Side-chain substitutions in a minibinder against a hemerythrin-like protein

The target is a hemerythrin-like domain-containing protein from Dothideomycetes.

Target sequence: MSLQQFLPFGLDFCKHLERHHGLEERVIFPFLARKMPAFRKELELLTQHKQIHAGLHSLQEYLQETEQGARDFRMQEMKEIMDSFGTVLWEHLKDEVEQLGAENMRKYWALEEMRQIPMYDTEIKVQLP

Starting binder sequence: MLSWKQTYRIRRFSDEFLYKNAWEVLYKLLEGLDDDDDDDDAFEELASKYIDNIYEADELLFR

Modelled complex:
């Protein structure tokens, strides 16, 4: 596989993960934050998002500069960028899964309220470009 | 007690697990760049895994 064949995968990864976190921050987490402290803006989940965003920005810049010929590509440098936020990404996934598990969700929501959580509705789709 | 289906639905929407898998596949693709092993079948398999993870996650967001 050539570097030119690889670069789109890295740039695509940054784009899709940023879109995913953007949706969570704009729509899903505010709804959950109405009753669940873990989803409030100044707490751990949103702090992890900020750290992951910083890592994705660094990765995107590195790959864009490589694509433009402004930087020599070095595998070790890309690995360091990915490693810089990889641990936070794993801890974020673990924490989010724990918070959204049935045991924890039952502490805050009745079953009928759970059906109201915005998932695949029209408002979510309109907010995405 | 929430049902398994309702817990799964919430996880599917916030399912960073698919993006974690895509991160790992991207890491393996990167390692293949430095390898003199020119196995196009291995590359296609890894690229297919990446596509499966990232596009499934997008479908969960937009369904």
């Amino acid at each position: 596989m050539s570097l030119q064949q690889f670069l789109p995968f890295g740039l695509d990864f940054c784009k899709h993960l940023e879109r995913h976190h953007g949706l969570e921050e704009r729509v899903i987490f505010p709804f959950l934050a109405r009753k669940m402290p873990a989803f409030r803006k100044e707490l751990e989940l949103l702090t992890q998002h900020k750290q992951i965003h910083a890592g994705l920005h660094s990765l995107q810049e590195y790959l864009q500069e490589t694509e433009q010929g402004a930087r020599d590509f070095r595998m070790q440098e890309m690995k360091e960028i990915m490693d810089s936020f990889g641990t936070v990404l794993w801890e974020h996934l673990k924490d989010e899964v724990e918070q959204l598990g049935a045991e924890n969700m039952r502490k805050y929501w009745a079953l009928e309220e759970m059906r109201q959580i915005p998932m695949y509705d029209t408002e979510i789709k309109v907010q995405l470009p | 007690m929430l049902s398994w289906k309702q817990t799964y639905r919430i996880r599917r929407f916030s399912d960073e697990f698919l993006y974690k898998n895509a991160w790992e596949v991207l890491y393996k693709l990167l390692e293949g760049l430095d390898d003199d092993d020119d196995d196009d079948d291995a590359f296609e398999e890894l690229a297919s895994k990446y596509i499966d993870n990232i596009y499934e996650a997008d479908e969960l967001l937009f369904r």

Every structure and outcome here reflects a computed view of the interface, not a laboratory measurement.

The first design combines Leu2Ile, Glu31Met and Ile54Gln. Binder Leu2 has no steady contact, Glu31 forms a salt bridge with target Lys79, and Ile54 rests on target His16. Bearing these substitutions, the binder is predicted to bind less strongly, and the starting sequence remains the running best. No reliable pose emerges, so losing the salt bridge is only one possible cause.

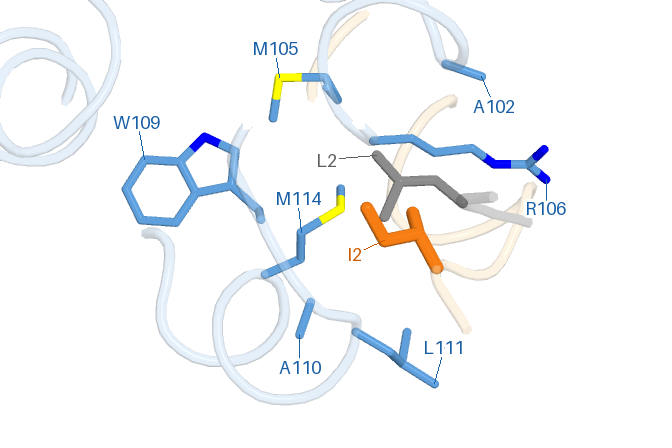
Leu2Ile near target Met105, Trp109 and Leu111, with the old side chain gray, the new one orange and target residues blue. Each close-up shows one of several predicted models, with close polar atoms joined by dashes; some don't hold up in repeat predictions, and the text doesn't count them.

The next design makes Leu2Phe, Glu16Ser, Tyr27Met and Arg63Gln. Binder Leu2 is free, while Glu16, in the second helix, touches target His20 close to the acidic Glu24 and Glu96. Binder Tyr27 lies against target Lys79, Met82 and Asp83, hydrogen bonding to the last, and Arg63 touches target Tyr120. The set appears to improve predicted binding and becomes the running best. Ser16 grazes target Leu93 and Val97, Met27 keeps target Lys79 and Met82, Phe2 brushes target Leu111, and Gln63 is free. Relief of charge repulsion at position 16 is a plausible but unisolated contribution.

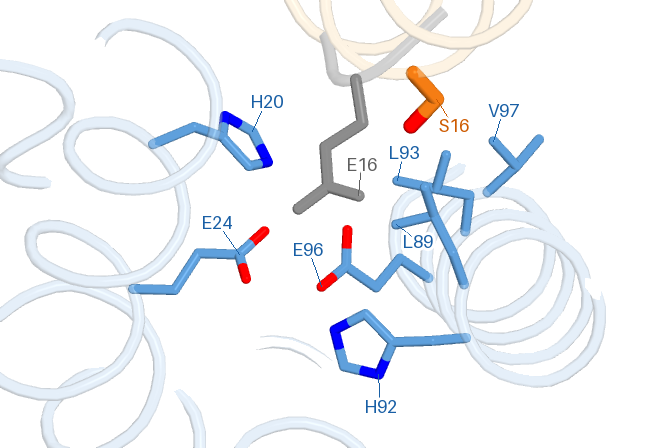
Glu16Ser with target His20, Glu24, Leu93, Glu96 and Val97.

Ala22Phe, Phe43Ile and Tyr55Phe follow. Binder Ala22 sits against target Phe13, Phe43 covers target Met1, Gln5 and Phe9, and Tyr55 hydrogen bonds to target Asp12 and touches His16. This binder should, by prediction, bind far less avidly than the running best, and is set aside. Its pose is uncertain, though a ring may simply not fit where alanine did.

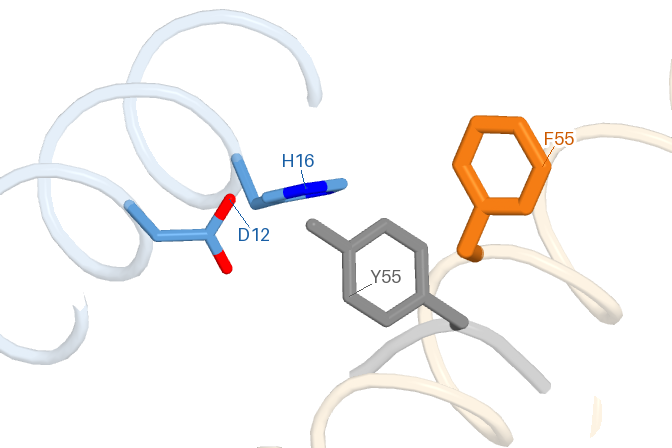
Tyr55Phe with target Asp12 and His16, the variant laid onto the earlier design's pose.

Another design pairs Leu29Met with Asp40Glu. Binder Leu29 meets target Met1, Phe6 and Phe9, whereas Asp40 has no steady partner. The pair appears beneficial to modelled binding and is carried forward. Met29 lies against target Phe6 and Phe9, and Glu40 just reaches target Met1. Flexible methionine may settle better among the rings, but the contacts explain little.

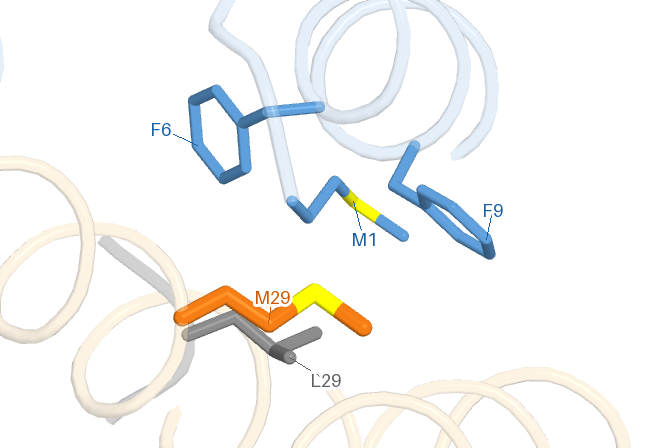
Leu29Met with target Met1, Phe6 and Phe9.

Asp15Ala, Tyr19Asp and Trp23Phe all fall in the second helix. Binder Asp15 is free, Tyr19 touches target Leu17 and His20, and Trp23 lies among target Phe13, Met82, Phe85, Gly86, Leu89 and Trp90. Bearing these substitutions, the binder is predicted to bind more strongly and becomes the running best. The pose shifts: Asp19 hydrogen bonds to target His20, binder Ser16 bonds to target Glu96, and Phe23 keeps the same neighbours except target Trp90. Ala15 stays free. The smaller side chains may let the helix seat better.

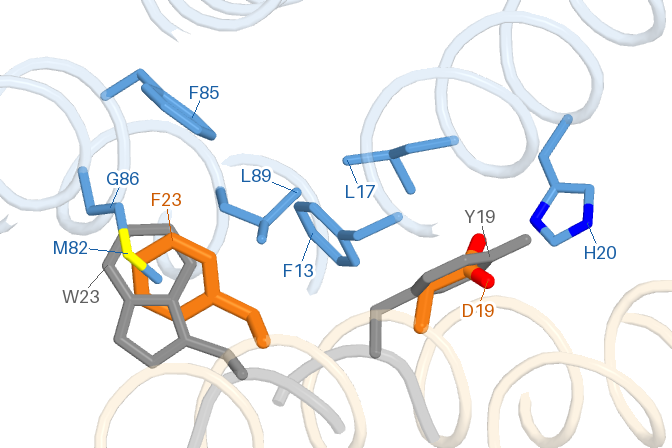
Trp23Phe and Tyr19Asp with target Phe13, Leu17, His20, Met82, Phe85 and Leu89.

Tyr55His is tried alone, in the third helix, where the tyrosine hydrogen bonds to target Asp12 and touches His16. It appears to have little effect on predicted binding and is not retained. His55 makes no steady contact, which suggests that the tyrosine's interactions are dispensable.

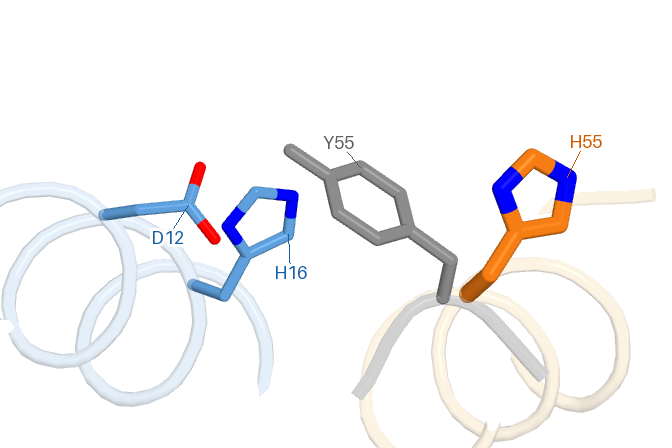
Tyr55His with target Asp12 and His16.

Tyr8Gly, Arg12Phe and Phe62Leu come next. Binder Tyr8 hydrogen bonds to the target backbone at Met114 and Arg115, Arg12 touches target Leu100, and Phe62 covers target Arg19 and Leu23. This binder is expected to bind less avidly than the running best, which stands. Phe12 adds contacts with target Glu24, Ile28, Phe29 and Glu96, but Gly8 only grazes target Asp121 and Leu62 loses contact. Those losses may outweigh any gain.

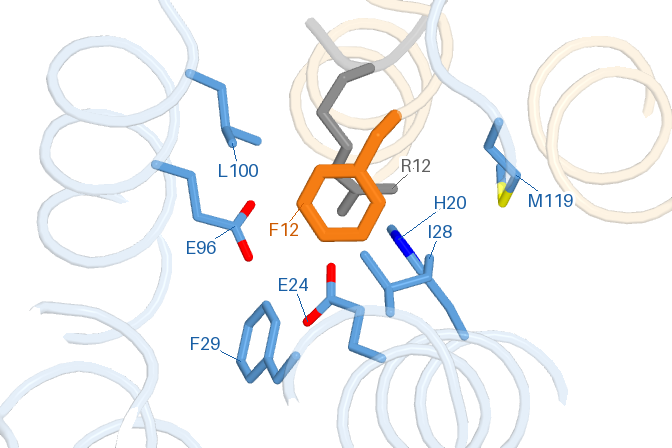
Arg12Phe with target Glu24, Ile28, Phe29, Glu96 and Leu100.

The following design joins Ser16Gly and Tyr50Lys. Binder Ser16 hydrogen bonds to target Glu96, while Tyr50, in the third helix, lies against target Phe9 and Phe13 and bonds to target Asp12 and the Phe13 backbone. The pair appears highly detrimental to modelled binding and is dropped. No dependable pose is found. Glycine may loosen the helix, and lysine probably substitutes poorly for a ring among phenylalanines.

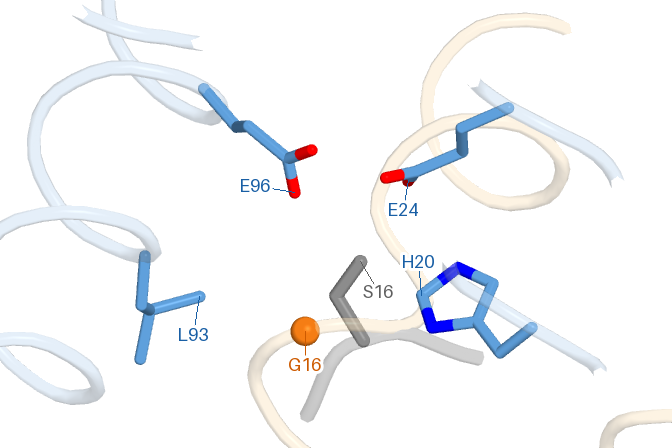
Ser16Gly with target His20, Glu24, Leu93 and Glu96.

Arg12Ile is then paired with Asp58Glu. Binder Arg12 touches target Leu100, and Asp58 touches target His16, hydrogen bonds to His20 and forms a salt bridge with Arg19. Bearing both, the binder is predicted to bind more strongly and becomes the running best. Ile12 nestles among target Ile28, Leu100 and Met119, while Glu58 keeps the salt bridge and bonds to target His16. A branched aliphatic side chain plausibly suits this nonpolar patch, although either substitution could be responsible.

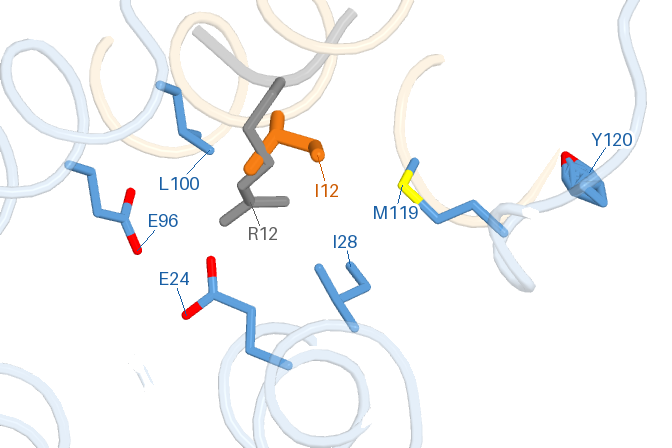
Arg12Ile with target Ile28, Leu100 and Met119.

Ala22Ser, Leu26Ala, Asp34Glu and Asp38Asn are made together. Binder Ala22 touches target Phe13, and Leu26 sits amid target Phe6, Phe9, Gly10, Phe13 and Met82. Binder Asp34 meets target Met75, and Asp38, in a loop, bonds to the target Met1 backbone. The set appears to impair predicted binding severely and is discarded. The pose is unresolved, but shortening Leu26 would likely leave a cavity in the hydrophobic core of the interface.

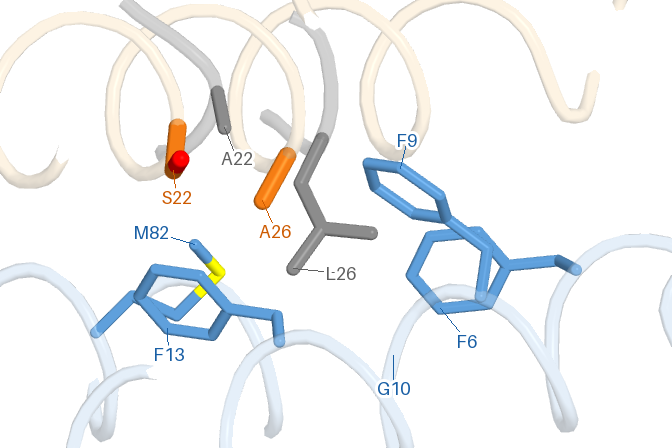
Leu26Ala and Ala22Ser with target Phe6, Phe9, Gly10, Phe13 and Met82.

The next design carries Arg9Glu, Met29Ala, Phe43Leu and Tyr50Met. Binder Arg9 touches target Leu100 and Ala102. Binder Met29, Phe43 and Tyr50 all meet target Phe9, with Tyr50 also hydrogen bonding to the target. This binder is expected to bind far less avidly than the running best and is not kept. Glu9 still touches target Leu100, but Ala29 only brushes target Phe6, Leu43 retains just target Met1, and Met50 makes no hydrogen bonds. Thinner packing around target Phe9 is a likely cost.

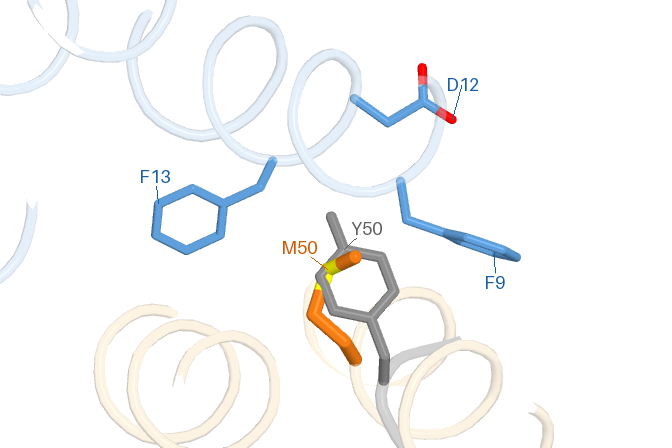
Tyr50Met with target Phe9, Asp12 and Phe13.

Thr7Gln, Arg11Glu, Phe13Leu and Glu58Phe follow. Binder Thr7 is free, Arg11 touches target Met119 and bonds to Tyr120, Phe13 touches target Val97, and Glu58 pairs with target His16 and Arg19. The combination appears strongly detrimental to modelled binding, leaving the running best in place. In a shifted pose, Leu13 meets target Glu96, Val97 and Leu100, Glu11 lacks the hydrogen bond, and Gln7 and Phe58 have no steady partners. The lost polar pairings may be responsible.

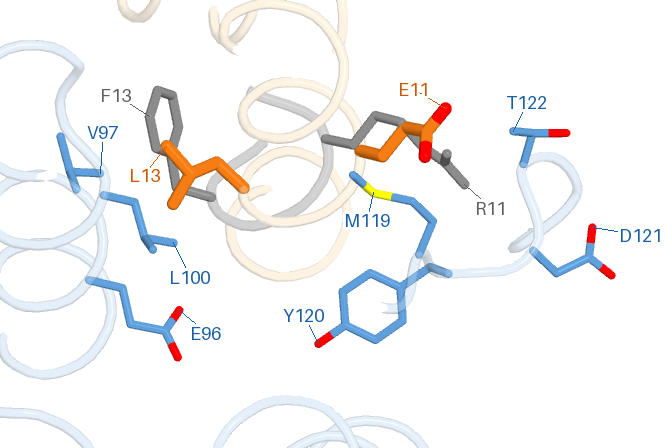
Phe13Leu and Arg11Glu with target Glu96, Val97, Leu100, Met119 and Tyr120.

Arg9Val and Asp41Glu alter a binder arginine touching target Leu100 and Ala102 and an aspartate without steady contacts. Bearing these, the binder is predicted to bind with about unchanged strength, and neither is adopted. Val9 still meets target Leu100 and Glu41 remains free, so a positive charge at position 9 seems unnecessary.

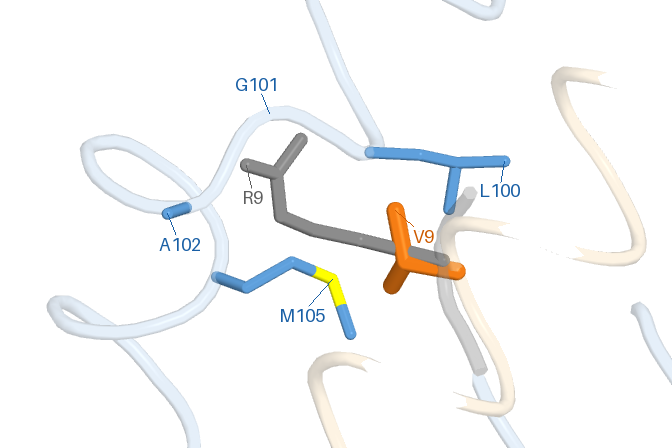
Arg9Val with target Leu100, Ala102 and Met105.

Tyr8Pro stands alone at the start of the second helix, where the tyrosine now touches target Ile117. It appears to improve predicted binding and is carried forward. Pro8 fits against target Arg115, Ile117 and Met119, and binder Arg9 gains a hydrogen bond to the target Leu100 backbone and a contact with Met105. Proline suits a helix's first turn and may offer both rigidity and compact packing, which the earlier glycine would lack.

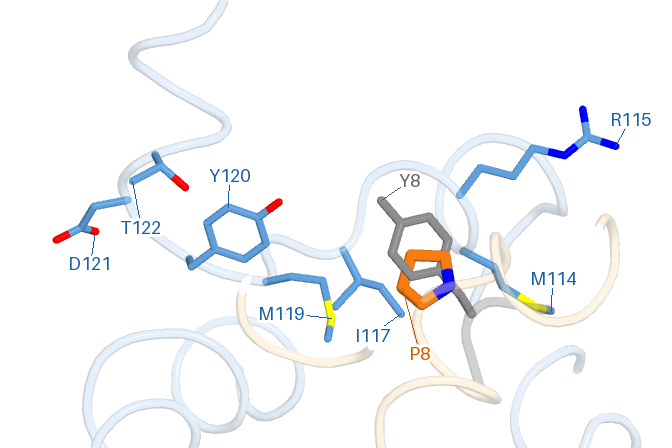
Tyr8Pro with target Arg115, Ile117 and Met119.

Ala15His accompanies Asp34Glu. Binder Ala15 grazes target His20, and Asp34 touches target Met75. This binder is expected to bind less avidly than the running best and is set aside. His15 contacts target His20 and bonds to Glu24, while Glu34 keeps target Met75. However, binder Asp19 loses its hydrogen bond to target His16, and binder Tyr50 its bond to the target Phe9 backbone. The new interaction may come at the expense of existing ones.

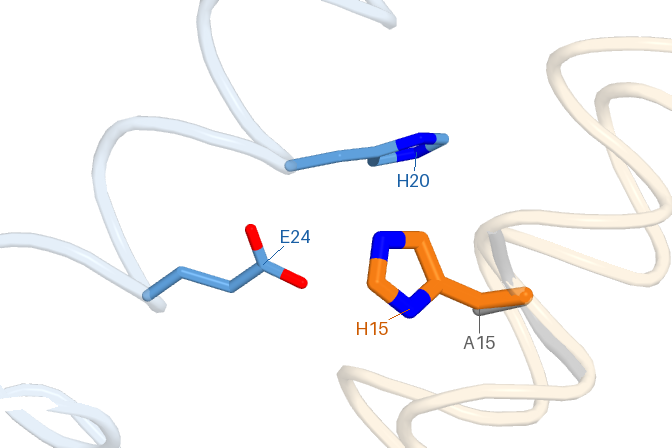
Ala15His with target His20 and Glu24.

Phe13Leu returns with Glu59Ala. Binder Phe13 rests on target Val97 and Leu100, and Glu59 is free. The pair appears inconsequential for modelled binding and is not retained. Leu13 keeps both contacts and adds target Glu96. Leucine therefore seems tolerated, and the earlier loss involving Phe13Leu probably arose from its companions.

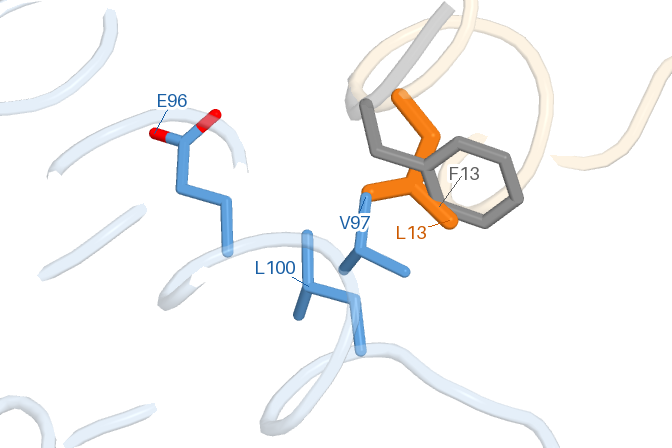
Phe13Leu with target Glu96, Val97 and Leu100.

Another design makes Arg11Leu, Glu31Tyr and Leu61Tyr. Binder Arg11 touches target Met119, Glu31 forms its salt bridge with target Lys79, and Leu61 meets target His20 and Leu23. Bearing these, the binder is predicted to bind much less strongly, and the running best stands. The pose shifts: Leu11 keeps target Met119, Tyr31 merely touches target Lys79, and Tyr61 trades target His20 for Met119. The missing salt bridge or the extra bulk at position 61 could contribute.

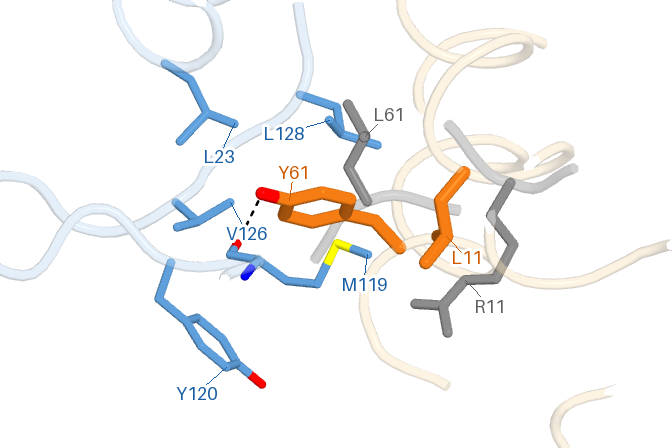
Leu61Tyr and Arg11Leu with target Leu23, Met119 and Tyr120, the old binder laid onto the new pose.

Asp19Leu, Ala22Leu, Glu40Met and Phe43Ile are tried together. Binder Asp19 hydrogen bonds to target His16 and His20, Ala22 touches target Phe13, and Glu40 and Phe43 reach target Met1, the former barely. The set appears to impair predicted binding greatly and is discarded. Leu19 touches the histidines without hydrogen bonding, Leu22 stays on target Phe13, Met40 still grazes target Met1, and Ile43 loses contact. Lost polar bonds and crowding at position 22 are plausible causes.

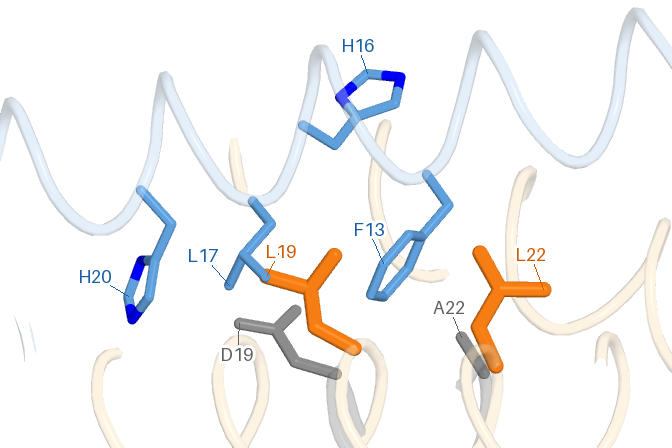
Asp19Leu and Ala22Leu with target Phe13, His16, Leu17 and His20.

The best design overall is the one completed by Tyr8Pro, which has a confidently modelled interface and is predicted to bind far better than the start. It also carries Leu2Phe, Arg12Ile, Asp15Ala, Glu16Ser, Tyr19Asp, Trp23Phe, Tyr27Met, Leu29Met, Asp40Glu, Asp58Glu and Arg63Gln.

Its sequence is: MFSWKQTPRIRIFSASFLDKNAFEVLMKMLEGLDDDDDDEDAFEELASKYIDNIYEAEELLFQ

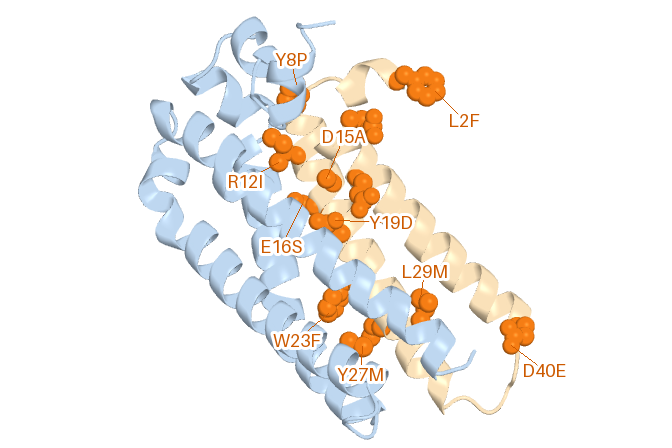
The whole final complex, with the target pale blue, the binder pale orange and side chains that differ from the start as orange spheres.

The predictions favor a hydrophobic face on the binder's second helix, with Phe23, Leu26, Met27, Met29, Leu30 and Leu33 covering the target surface around Phe6, Phe9, Phe13 and Met82. They favor keeping Ala22 small and nonpolar, and Phe43 and Tyr50 aromatic. At the beginning of the second helix, compact Pro8 and Ile12 suit the patch formed by target Ile28, Leu100, Ile117 and Met119, while positions 9, 13 and 55 tolerate some change.

Elsewhere the predictions favor matched polar partners: binder Ser16 for target Glu96, Asp19 and Glu58 for the region of target His16 and His20, and Glu31 for target Lys79. They disfavor designs that shorten core side chains, enlarge positions 15 or 22, or replace these polar residues with nonpolar ones, and probably an acid at position 16. Most of these preferences are inferred from grouped substitutions, and among the retained changes only Pro8 is isolated as a predicted gain.